Scientist: The target is a gluconate 2-dehydrogenase subunit 3 family protein from Chloroflexota.

Target sequence: MSSTMSALFDECQLRCLAALLDTLIPPDDFPGAWDAGVGDYLQRQLQGDLADLGSSYHDFLRCLDAAARHLHKRDFADLALDARSELLHKVENHQITASWMLEPGKFFPKIVEHCGEGYYSDPGNGGNREGIAWQMIGFEVRG

Starting minibinder: LKELYEEAITLFVALVAGNISMEEFREAHRRLRELLIELARIREQVDEEEAKREDERVLEEFLREATDEDLIRALFMFRAYMQGAGLMPQ

This is the structural model for those sequences.
Amino acid sequence: MSSTMSALFDECQLRCLAALLDTLIPPDDFPGAWDAGVGDYLQRQLQGDLADLGSSYHDFLRCLDAAARHLHKRDFADLALDARSELLHKVENHQITASWMLEPGKFFPKIVEHCGEGYYSDPGNGGNREGIAWQMIGFEVRG
Amino acid sequence: LKELYEEAITLFVALVAGNISMEEFREAHRRLRELLIELARIREQVDEEEAKREDERVLEEFLREATDEDLIRALFMFRAYMQGAGLMPQ
């Protein structure tokens, strides 16, 4: 299921990415972004149309973990939703920087865009796993 | 029905491509979810009406058309909400 994803991201990076996506669309009565297949969507895009953004994704995830460790002495994925949200607010407000990525806040909006696309895209593209968005409303195309 | 759902998704994707904040994204997502739930309720009401009129509704294909009109109305309401809330990238 995630073998190609593992080739692009190591285990720590996958944990961070899952937490990032689930901060943008948290699980509630409905699945969050990770269980909806947004990670699979991103992996497909990063091996194709978005191939030039792979290093930026790696650098950004590294920024999140570095900031989480600095502020909370924990990996980003180990923070509660409120703390993850607060950290992402700092990112988008340009309050987070690192020597390997001076302006992660300039990249973050692309991640938001990709998350939305992945959550609502056709399941055949790796996102919206098994029609999760359609299942969310009890709707199935049978026309 | 499927066309209206796809149109709502297209409008949402266009919005997120406009470089919006995380909170704008979360709000747009919540509003889209509410729209999709409302569309499902409208379809359910149309389906119940079809069942009650089975003999006169041998033309079940026309009921699907009525469903599309209701969903098109819901899409227009969703678009108006997005424009009124300032979440459209225009």

Colleague: All structures and effects on binding here are computed predictions, not measurements.

Scientist: What does H29M, in the binder's second helix, do?

Colleague: Computed binding goes down. The histidine lies against the target's I25, Y119 and Y120 and hydrogen-bonds to Y120. With methionine, the binder has no reliable placement, which suggests that a flexible, greasy chain cannot replace that polar ring.

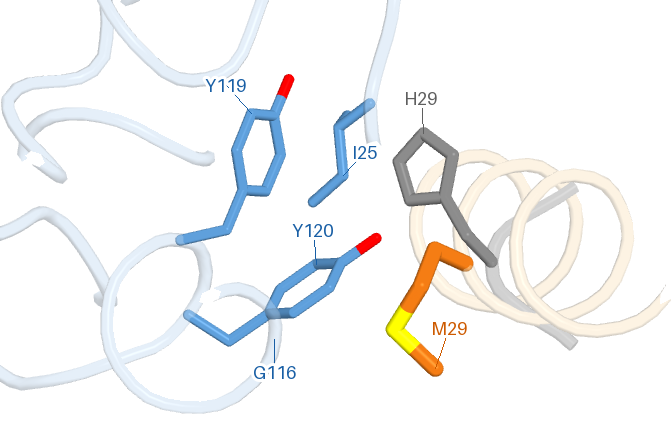
H29M beside target I25, Y119 and Y120, with the old side chain gray, the new one orange and target residues blue. In every panel, a dashed line is a polar contact in that particular model; the text follows the consensus of the predictions, so the two can differ.

Scientist: And H29I/R33V, both in that helix?

Colleague: The pair scores far below the start, and its pose is uncertain. Besides the histidine, it removes an arginine that forms a salt bridge with target D28 and touches F30 and M136. This step cannot divide the blame between the edits.

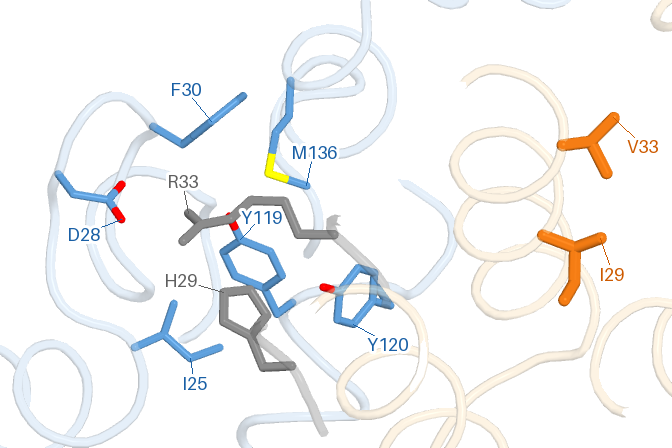
H29I/R33V laid onto the earlier pose, with target I25, D28, F30 and Y120.

Scientist: What about R33I alone?

Colleague: It is predicted to diminish binding sharply, again without a dependable pose. A short, branched hydrocarbon may be a poor substitute for the long, charged chain that reaches target D28, F30 and M136.

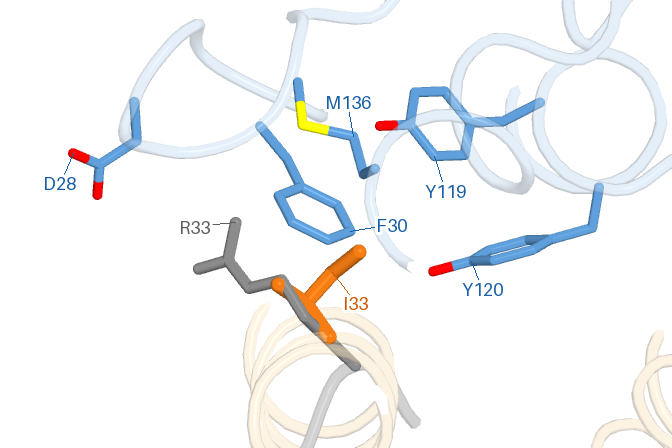
R33I with target D28, F30 and M136.

Scientist: How does L32I, next door, fare?

Colleague: It scores below the start. Either side chain touches target Y120, but the binder shifts. Despite new contacts elsewhere, its Y5, I9 and F12 lose target W134, Y120 and G116, respectively. Branching nearer the backbone may alter how the helix sits.

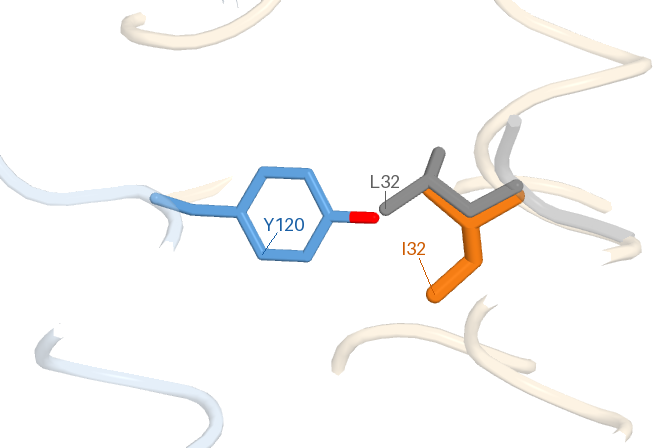
L32I beside target Y120.

Scientist: What happens with V13E in the first helix?

Colleague: Computed binding goes down steeply. The valine rests against target E117, so glutamate would plausibly bring two negative charges together. That is an inference, since the variant's pose is unreliable.

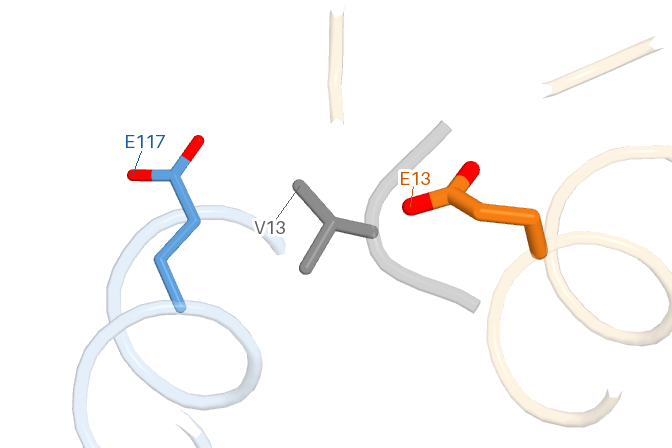
V13E laid onto the earlier pose, beside target E117.

Scientist: And N19M, in the loop after that helix?

Colleague: That is predicted to diminish binding. Asparagine touches target P109, whereas methionine finds no lasting partner. The binder also moves, losing contacts made by its Y5, I9 and F12.

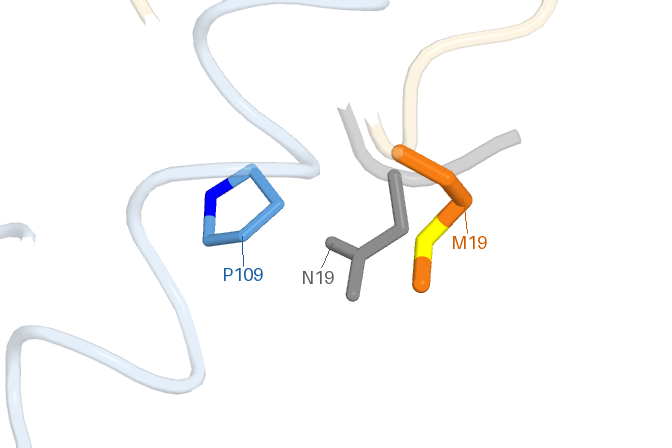
N19M near target P109.

Scientist: What if R33E reverses the charge in the second helix?

Colleague: It scores below the start. Glutamate still touches target F30, but puts a negative charge near target D28 where the salt bridge was, and the pose shifts. Repulsion probably contributes, though charge cannot be everything, since neutral isoleucine fares worse.

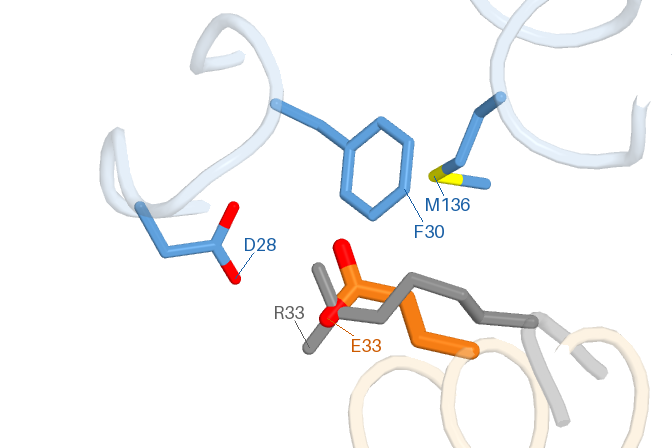
R33E with target D28, F30 and M136.

Scientist: How about R33V/R43E, along the same helix?

Colleague: Computed binding goes down. Valine keeps target F30 but loses D28 and M136. Binder R43 hydrogen-bonds to the backbone of target G138 and leans on F139, while its replacement holds no consistent contact. Either loss could matter.

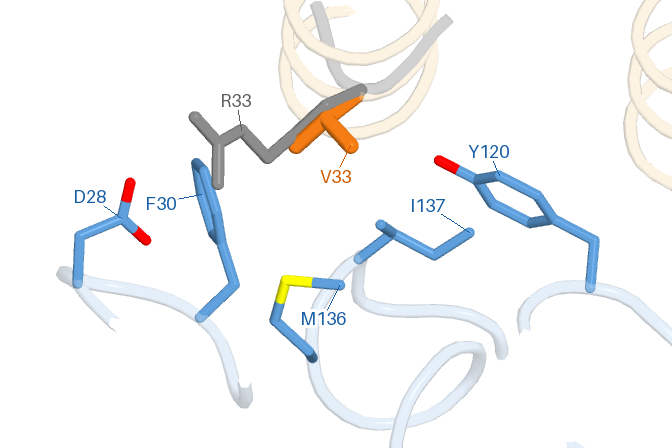
R33V with target D28, F30 and M136.

Scientist: And R33K/I37V, also in the second helix?

Colleague: It scores about level with the start, which remains the best design so far. Lysine preserves the salt bridge to target D28 and the contact with F30. The smaller valine only grazes F30, while binder L39 picks up target I137.

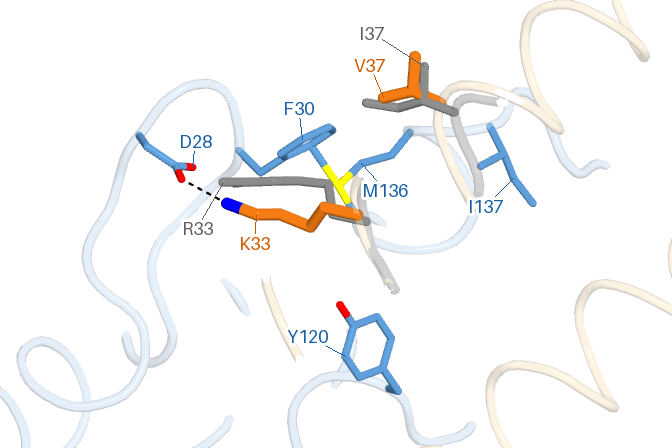
R33K/I37V with target D28, F30 and I137.

Scientist: What does I9Y do in the first helix?

Colleague: It is predicted to boost binding, and is carried forward in the best design so far. Isoleucine touches target Y120, yet tyrosine has no stable target contact. The binder resettles, with its L15, V16 and H29 gaining target Y120, E117 and M136, respectively, while some other first-helix contacts disappear. The benefit may be indirect; the contacts don't settle it.

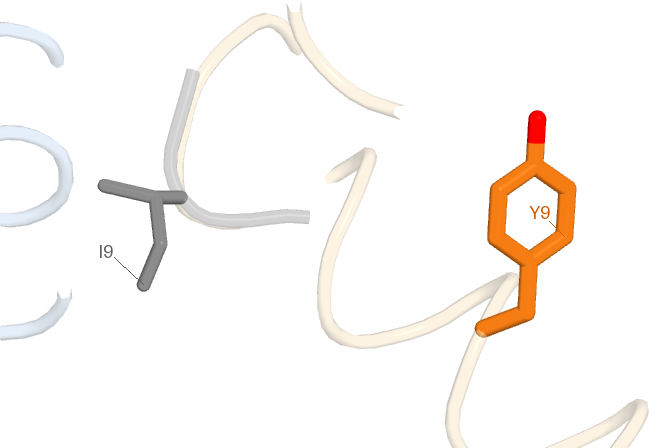
I9Y, with the old binder laid onto the new pose.

Scientist: On that background, what about R26Y in the second helix?

Colleague: It scores far below the I9Y design. Arginine hydrogen-bonds to target S85 and the backbone of T23. Tyrosine instead lies against target P26 in a shifted pose, and its rigid ring probably cannot reproduce arginine's reach and multiple hydrogen-bond donors.

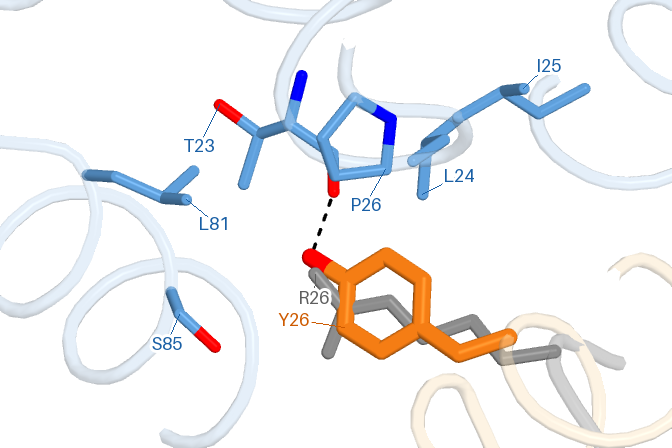
R26Y with target T23, P26 and S85.

Scientist: And V16Y/A85D, in the first and fourth helices?

Colleague: Computed binding goes down. Binder position 16 trades target E117 for E113 while keeping G116, and aspartate loses alanine's faint contact with target W134 and I137. The pose shifts, and binder R73 loses a salt bridge to target E117. Neither edit is isolated here.

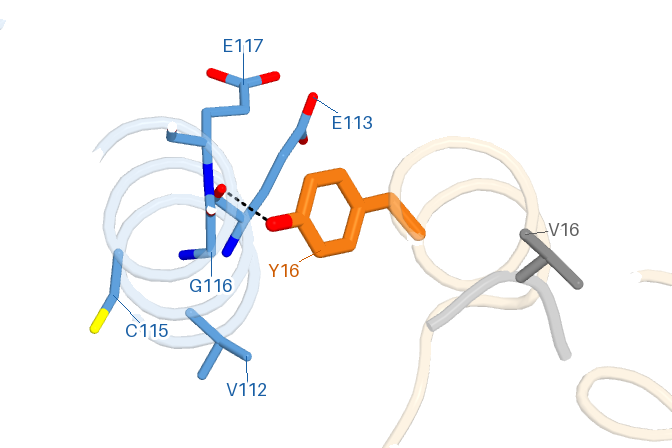
V16Y near target E113, G116 and E117, with the old binder laid onto the new pose.

Scientist: What if R33K alone is added to the I9Y design?

Colleague: Computed binding goes up, making I9Y/R33K the best design so far. Lysine retains target M136 but, in this prediction, loses arginine's salt bridge to D28 and its contact with F30. The contacts therefore don't explain the gain.

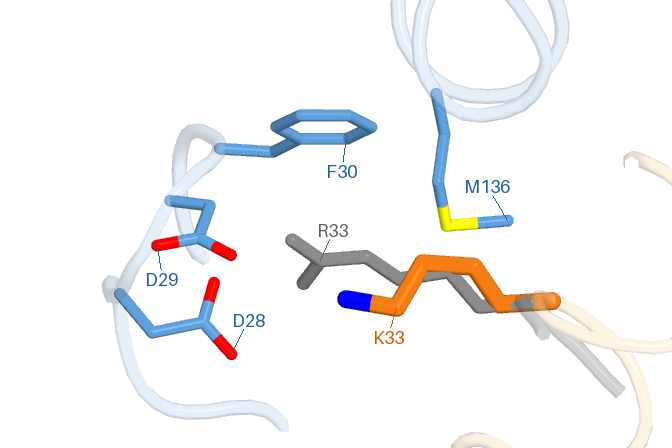
R33K with target D28, F30 and M136.

Scientist: How does L15Y/L32F fare, across the first two helices?

Colleague: It is predicted to diminish binding greatly. Both leucines rest on target Y120, and neither aromatic replacement keeps a steady hold on the target. Binder R73 also loses its salt bridge to target E117. Perhaps two larger rings cannot fit around Y120 together.

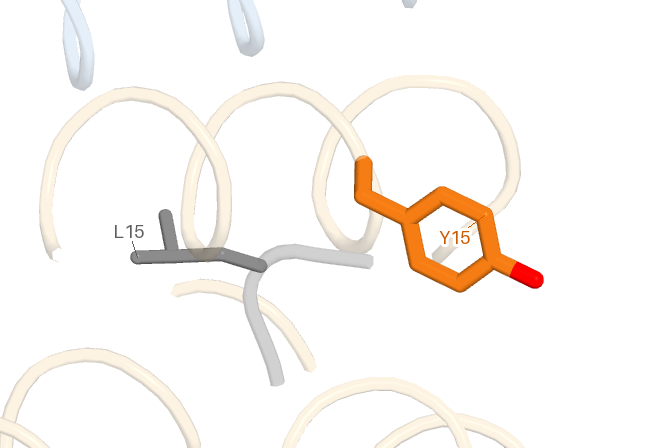
L15Y, with the old binder laid onto the new pose.

Scientist: And L32F/A85L, in the second and fourth helices?

Colleague: This pair scores above the best design so far, and both edits are kept. With binder L15 in place, phenylalanine maintains the contact with target Y120. Position 85 moves from target W134 to P123 and G127, plausibly helped by leucine's longer nonpolar chain. Binder Y81 gains target D122 but loses a hydrogen bond to the backbone of A133. Neither edit can take the credit alone.

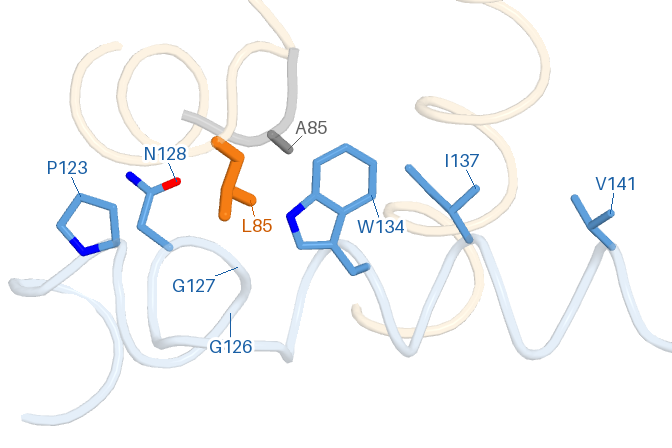
A85L with target P123, G127 and W134.

Scientist: What does R73F do in the fourth helix?

Colleague: Computed binding goes down a long way, and no trustworthy pose emerges. Phenylalanine cannot form arginine's salt bridge with target E117, which suggests that this charge pair helps position the binder.

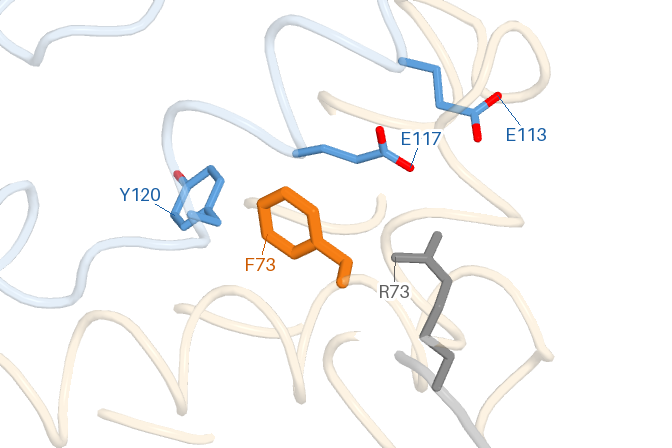
R73F laid onto the earlier pose, with target E113, E117 and Y120.

Scientist: Which design comes out best overall?

Colleague: The one carrying I9Y/L32F/R33K/A85L, whose predicted binding is far above the start's, with a confidently modelled interface.

Its sequence: LKELYEEAYTLFVALVAGNISMEEFREAHRRFKELLIELARIREQVDEEEAKREDERVLEEFLREATDEDLIRALFMFRAYMQGLGLMPQ

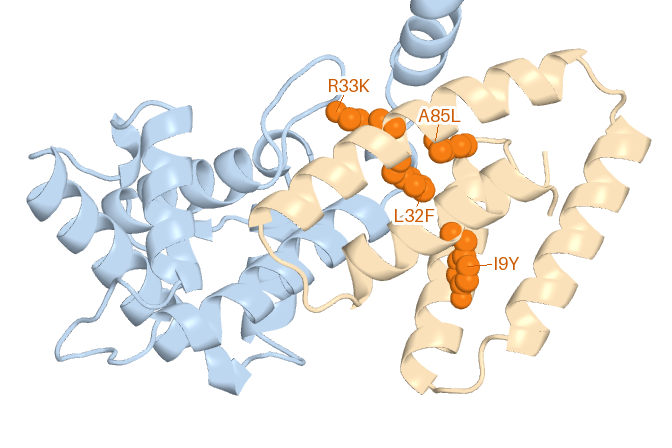
The final complex, with the target pale blue, the binder pale orange and side chains that differ from the start as orange spheres.

Scientist: So what does this target want from a binder?

Colleague: The predictions favor a nonpolar center with well-placed polar partners. On the binder's second helix, M22 sits among target L24, L88 and F108, and F25 among L24, I25 and V112, though neither is varied here. Binder H29 hydrogen-bonds to target Y120, which is surrounded by the binder's F12, L15, V16, F32 and Y81. Binder R26 supplies hydrogen bonds to target T23 and S85, while binder Y81 and L85 cover the region around target P123.

Long, positive side chains suit binder positions 33 and 73, opposite target D28 and E117, and tyrosine is favored at binder position 9 without a steady contact. The predictions argue against acidic residues at binder positions 13 and 33, hydrophobic or aromatic replacements for its polar contacts at 19, 26, 29, 33 and 73, isoleucine at 32, and aromatic rings at 15 and 32 together.